A minibinder for a Nocardia cold shock domain-containing protein

The target is a cold shock domain-containing protein from Nocardia, possibly one domain of it: MGPTGWHDSRIACPERKFVNGQPAARGIVKWFNIARGFGFITIDDGPDIFVHYSAIPPNRRVGDFRVLYPGERVEFGIGPGSVDRTQALDIRLLNEG

The starting binder is: SMMKKILRKIREIEELYRELMEILEERADKDERFRQLYEDLEFFSSYAIRRIKQEASAEKIDEARLIRFLDGVIDFLKNIYKIVKSMMKEEEQ

Co-folded model of the target and the binder:
């Protein structure tokens, strides 16, 4: 593997151990309801995790609404959610460039 | 003209929306994934119409911004269409 990809921004992002001081994880978007502003991501080899629209990068939107599509690969921090649950924070789309 | 381009894009959105809704209405009661996409499209179409009316009613219409919004809606609908087609292929399995 030489120094290929001099101008290739499609190279997969390195895995992060933490995101904003929270343990990092990767997963696949299961579904996301645009109107309600939440959805779920299936963690790689793990459970589904809740995601609120505020965790989605602001530039990932149509008009005023942030979006995720089923099947997208994502990286995120696992942080506190409601009462006894966790949620995905600071989502990064993988292989988006 | 920019107005002709805007009207053409609105018609493309209407056609994509109509095609998607026909597919989703047939399947929404049978599969939660189709149900959720159906609800998203109903919500988003209402939002898109409202946003277009607001932009078109402005004292100074920002046509470039409106075109960018319409292109975003078209891209959204095309992505949903790809997902729906993939889900329909799963039904065949």
């Amino acid at each position: 593997m030489g120094p290929t990809g001099w101008h290739d921004s499609r190279i997969a992002c390195p895995e992060r151990k933490f995101v904003n001081g929270q343990p990092a994880a990767r997963g696949i978007v299961k579904w996301f309801n645009i109107a309600r502003g939440f959805g779920f991501i299936t963690i790689d080899d793990g459970p589904d995790i809740f995601v609120h629209y505020s965790a989605i990068p602001p530039n990932r939107r149509v008009g005023d609404f942030r979006v995720l599509y089923p099947g997208e690969r994502v990286e995120f921090g696992i942080g506190p959610g409601s009462v006894d649950r966790t949620q995905a924070l600071d989502i990064r789309l993988l292989n988006e460039g | 003209s920019m107005m002709k381009k805007i009207l053409r894009k609105i018609r493309e959105i209407e056609e994509l929306y109509r095609e998607l809704m026909e597919i989703l209405e047939e399947r929404a009661d049978k599969d939660e994934r189709f149900r959720q996409l159906y609800e998203d499209l109903e919500f988003f179409s209402s939002y898109a119409i409202r946003r277009i009316k607001q932009e078109a009613s402005a004292e100074k219409i920002d046509e470039a911004r409106l075109i960018r919004f319409l292109d975003g809606v078209i891209d959204f609908l095309k992505n949903i269409y790809k997902i729906v087609k993939s889900m329909m292929k799963e039904e065949e399995q």

All structures and binding outcomes here are computer predictions, not measurements.

Problem: The first trial makes N79->R in the binder's third helix. What happens?

Solution: The modelled interaction gets stronger. Arginine keeps the asparagine's contact with target Y69 and adds a salt bridge to target E72, which probably outweighs the nearby positive charge of target R60. This becomes the running best.

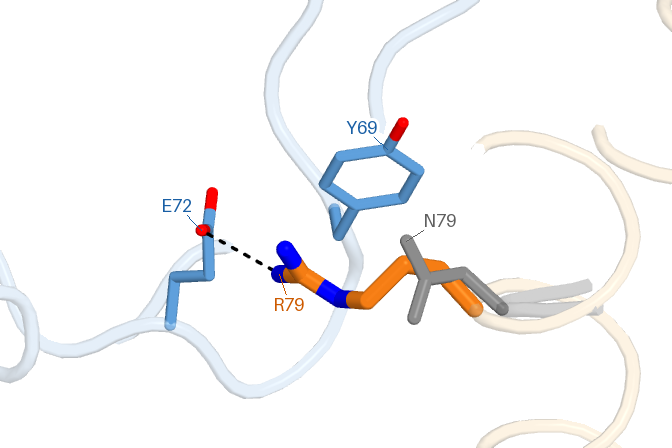
N79->R with target Y69 and E72; close-ups show the old side chain in gray, the new in orange and target residues in blue. Here and below, any dashes link polar atoms that lie close in one sampled model; the text goes by what most predictions agree on, which may be fewer bonds.

Problem: In the binder's second helix, what does D40->N do?

Solution: It makes the modelled interaction much stronger. Both residues lie against target N33 and I34, but the aspartate hydrogen-bonds to the backbone of I34 and A35, and the asparagine to that of F32 and I34. An amide can donate as well as accept hydrogen bonds, which may suit this backbone better. Binder L37 also gains contact with target P70, and binder F43 with target I34. N40 joins R79 in the running best.

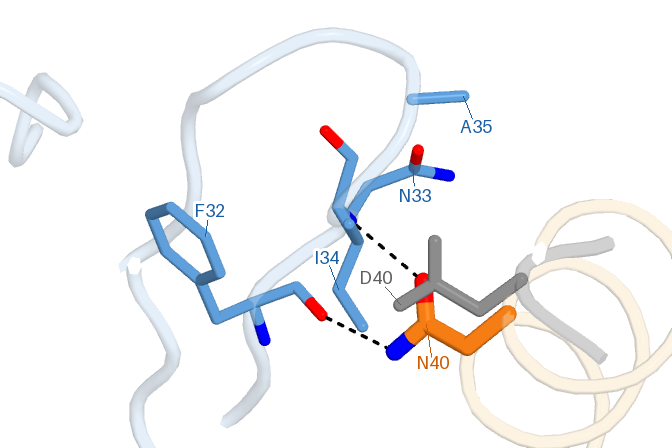
D40->N with target F32, N33, I34 and A35.

Problem: How does R33->W, also in the second helix, fare?

Solution: The modelled interaction weakens. Arginine only grazes target K30, whereas tryptophan hydrogen-bonds to its backbone and rests against target W31 and P70. However, binder E32 loses its contact with W31, so the ring may displace something more useful than it adds. R33 stays.

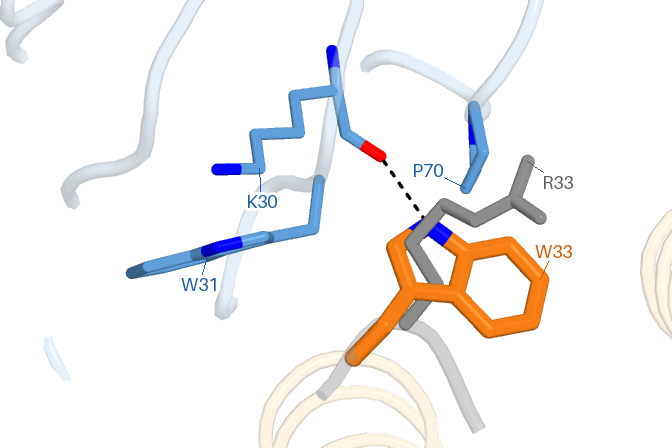
R33->W with target K30, W31 and P70.

Problem: What follows when the binder takes R51->N in the second helix and R79->M in the third?

Solution: A weaker modelled interaction. Position 51 gives up its salt bridge to target D64, and binder F69 loses contact with target G63. Methionine still touches target Y69 but has no charge to offer target E72. Either mutation could be responsible, and neither is kept.

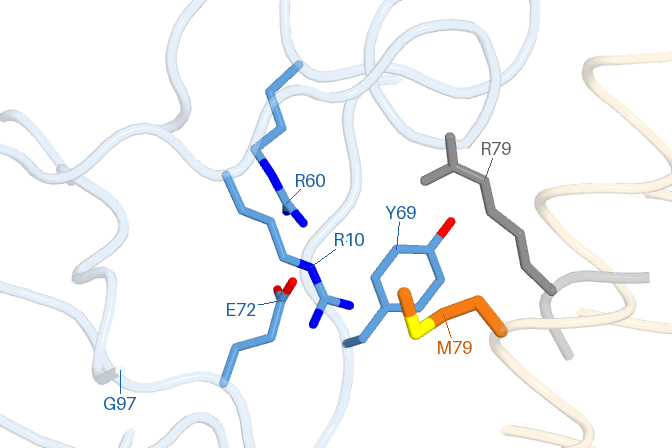
R79->M with target R10, R60, Y69, E72 and G97.

Problem: What comes of F76->V in the binder's third helix?

Solution: The modelled interaction becomes much weaker. Phenylalanine spans target I34, V62 and Y69, while valine reaches only V62. Binder Y47 also stops lying against target D64, and binder R51 loses its salt bridge there. This hydrophobic patch seems to need a large side chain, and F76 remains.

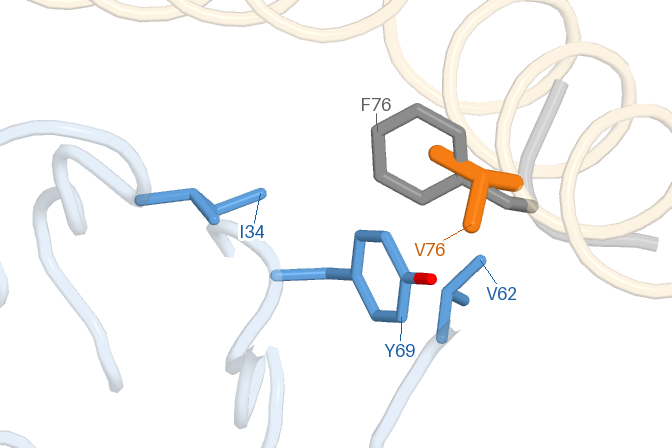
F76->V with target I34, V62 and Y69.

Problem: Does G72->Q, in the same helix, change anything?

Solution: The modelled interaction is about the same. Glycine only brushes target V62, and glutamine makes a hydrogen bond to the backbone of target G63. That bond may merely replace one to water. The running best keeps its glycine.

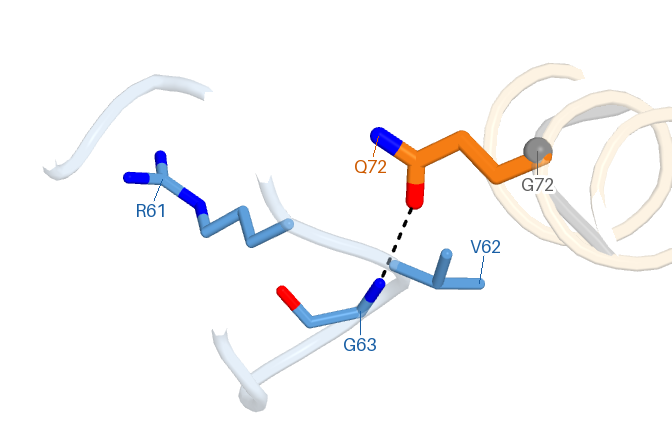
G72->Q with target R61, V62 and G63.

Problem: Back at binder position 40, what is the effect of N40->V?

Solution: It weakens the modelled interaction. Valine still meets target N33 and I34, but its side chain cannot hydrogen-bond to the backbone of F32 and I34. Binder F44 gains contact with I34, while binder L37, E39 and F43 lose their links to target P70, N33 and I34, respectively. Since asparagine outdoes both aspartate and valine, the site appears to prefer a neutral hydrogen-bonding group. N40 is retained.

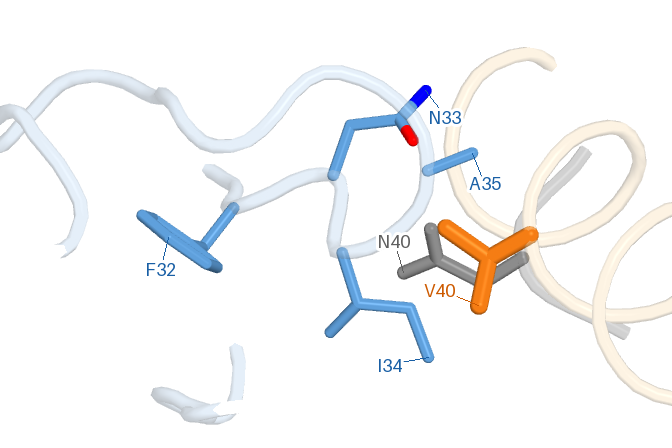
N40->V with target F32, N33, I34 and A35.

Problem: How does the design respond to L37->W in its second helix?

Solution: With a much weaker modelled interaction. Tryptophan touches target P70 just as leucine does, but binder E32 parts from target W31, and binder I80 from target Y69. The bulky ring plausibly crowds the interface, and the mutation is dropped.

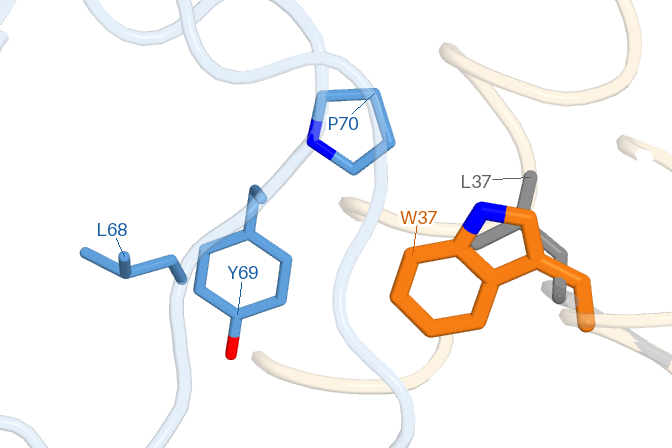
L37->W with target L68, Y69 and P70.

Problem: What does F43->G do, further along that helix?

Solution: The modelled interaction gets weaker. Phenylalanine covers target I34, A35 and F65, whereas glycine hardly reaches A35. Binder E32, Q36 and L37 also lose their links to target W31, N33 and P70, respectively. New contacts from binder F44 to target I34 and binder F76 to target V67 apparently cannot make up for this, and glycine may also loosen the helix. F43 stays.

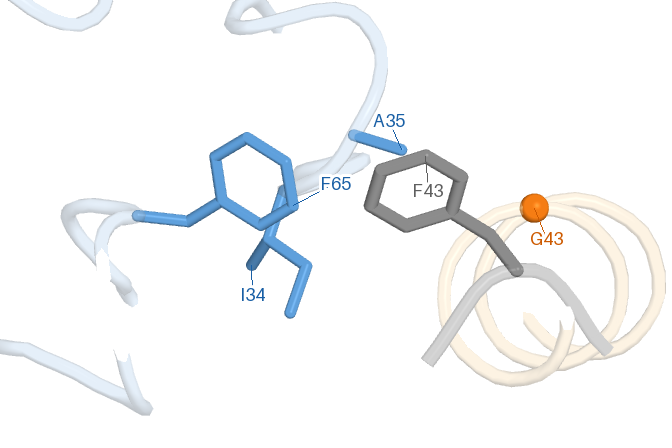
F43->G with target I34, A35 and F65.

Problem: The next trial pairs F44->I in the binder's second helix with I80->T in its third. What is the result?

Solution: The modelled interaction strengthens. Isoleucine at 44 touches both target I34 and V62, where phenylalanine meets only V62. Threonine at 80 keeps little of the old contact with target Y69, and target D64 loses its packing with binder Y47 and its salt bridge with binder R51. A better fit at 44 is a plausible cause, but neither mutation is tested alone. Both enter the running best.

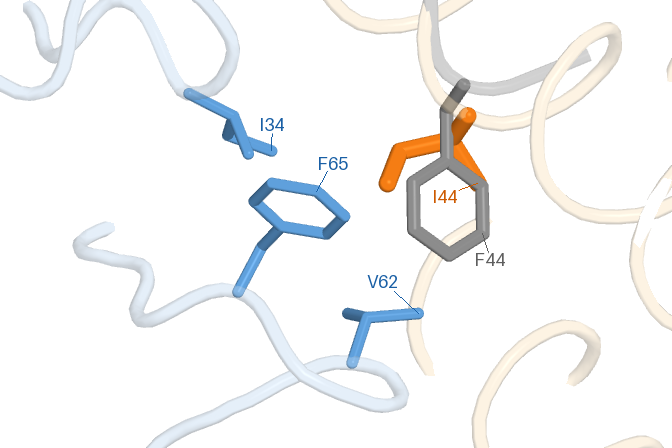
F44->I with target I34, V62 and F65.

Problem: What if the binder now takes F43->Q and T80->D?

Solution: The modelled interaction is far weaker. Glutamine touches target I34, A35 and F65 as phenylalanine does, and aspartate, like threonine, only skims target Y69. Binder F76 even gains contact with target V67, so the contacts do not explain the drop. A polar group on a hydrophobic patch or the new charge could be at fault. The pair is discarded.

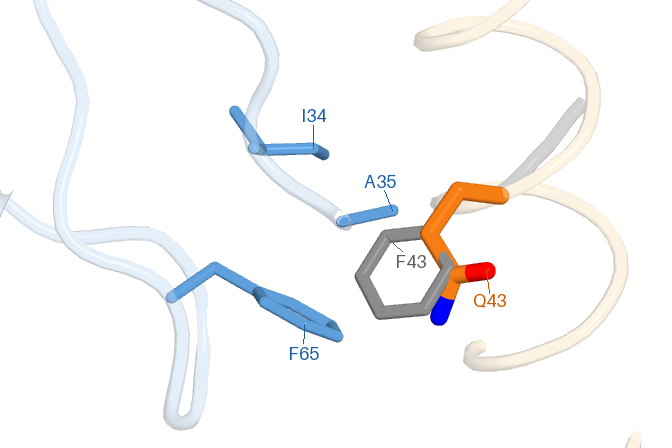
F43->Q with target I34, A35 and F65.

Problem: At binder position 37 again, how does L37->E compare?

Solution: It leaves the modelled interaction essentially unchanged. Glutamate preserves the contact with target P70, presumably through the carbon portion of its side chain. Taken with the tryptophan trial, this suggests that bulk matters more here than polarity. The running best retains L37.

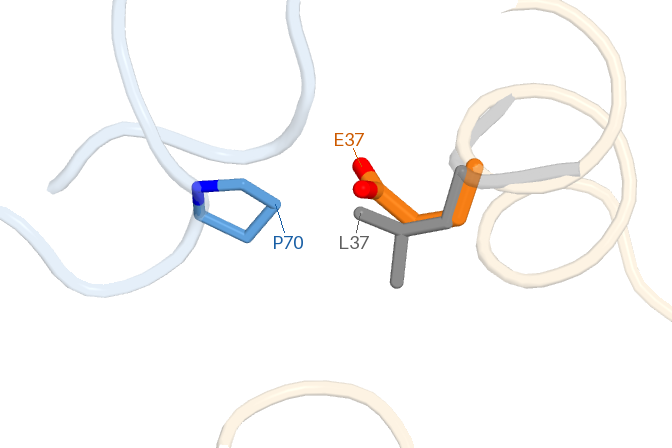
L37->E with target P70.

Problem: And what about F76->Y in the binder?

Solution: The modelled interaction holds steady. Tyrosine spans target I34, V62 and Y69 just as phenylalanine does. Set beside the valine trial, this points to the large ring as the useful feature, with the hydroxyl simply tolerated. F76 is carried forward.

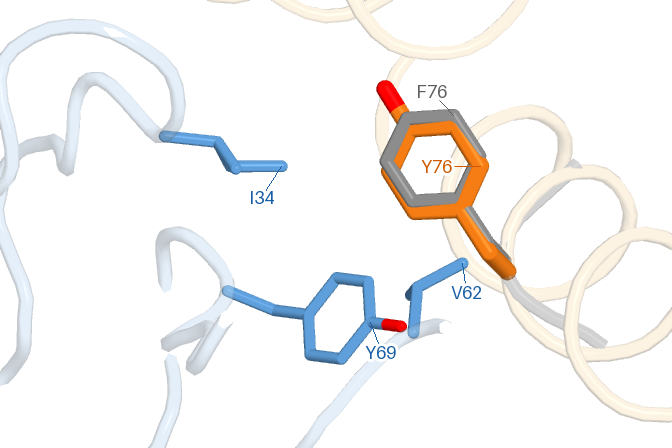
F76->Y with target I34, V62 and Y69.

Problem: What does F69->N do in the binder's third helix?

Solution: Little changes in the strength of the modelled interaction. Asparagine gives up the ring's contact with target G63 and finds no lasting partner. Binder Y47 also loses its hydrogen bonds to target D64, and binder R79 its salt bridge to target E72. The contacts do not explain why these losses cost so little. The running best is left alone.

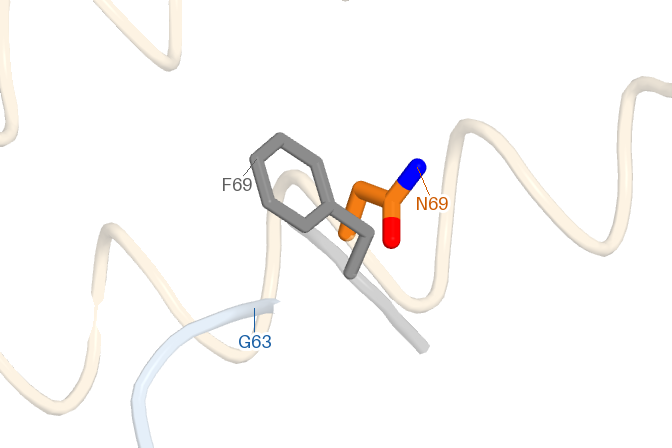
F69->N with target G63.

Problem: In the binder's second helix, what comes of R51->H?

Solution: The modelled interaction stays about level. By now the arginine only grazes target D64, and histidine makes no consistent contact, so there is probably little to lose. The hydrogen bond from binder Y47 to the D64 side chain also disappears, at no evident cost. R51 remains.

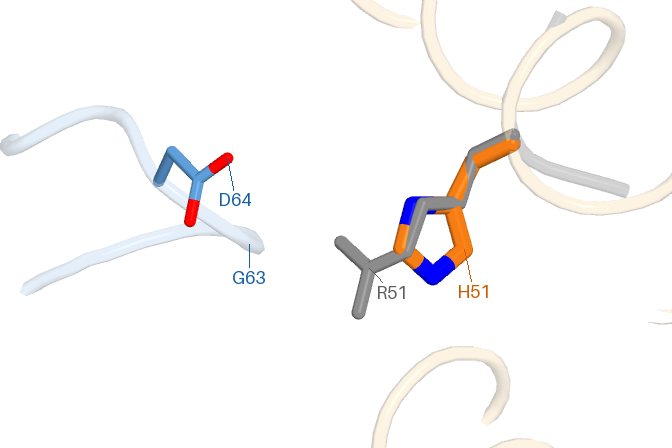
R51->H with target G63 and D64.

Problem: How do the binder mutations F43->L and R79->H fare together?

Solution: They make the modelled interaction much weaker. Leucine still meets target I34, A35 and F65, though with a smaller, nonaromatic surface. Histidine stays against target Y69 and no longer sits as a like charge beside target R60, but it lacks the salt bridge to target E72. The blame cannot be assigned to either mutation, and neither is adopted.

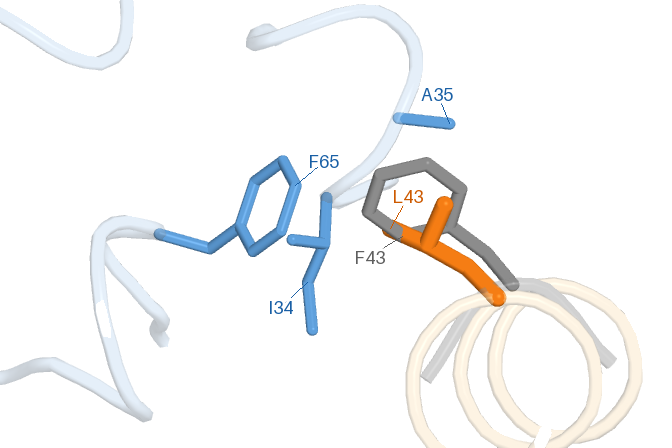
F43->L with target I34, A35 and F65.

The best design overall carries D40->N, F44->I, N79->R and I80->T. Its interface is confidently predicted, and its modelled interaction is much stronger than that of the starting binder.

Its sequence is: SMMKKILRKIREIEELYRELMEILEERADKDERFRQLYENLEFISSYAIRRIKQEASAEKIDEARLIRFLDGVIDFLKRTYKIVKSMMKEEEQ

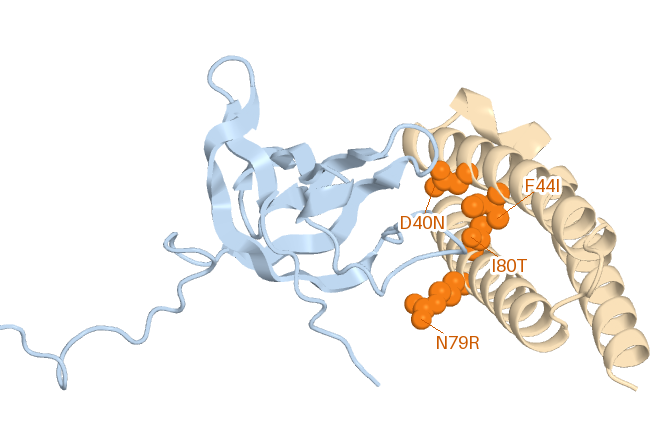
The final complex, with the target in pale blue, the binder in pale orange and the side chains that differ from the start as orange spheres.

What does this target want from a binder? The predictions favor hydrophobic cover for target I34, A35, V62, F65 and Y69. That means a phenylalanine or tyrosine ring at binder 76 and, with less certainty about substitutes, phenylalanine at 43. Isoleucine at 44 is favored together with threonine at 80. Among polar positions, the predictions favor asparagine at binder 40, hydrogen-bonding to the target backbone at F32 and I34, and arginine at 79, lying against target Y69 within reach of E72.

Binder E32, Q36 and E39 around target W31 and N33, binder Y47 beside target G63 to F65, and binder I83 against target Y69 and P70 complete the modelled interface, although none is mutated directly. Binder positions 51, 69 and 72 appear tolerant, and 37 accepts leucine or glutamate. The predictions argue against tryptophan at 33 or 37, aspartate or valine at 40, and small side chains at 43 or 76.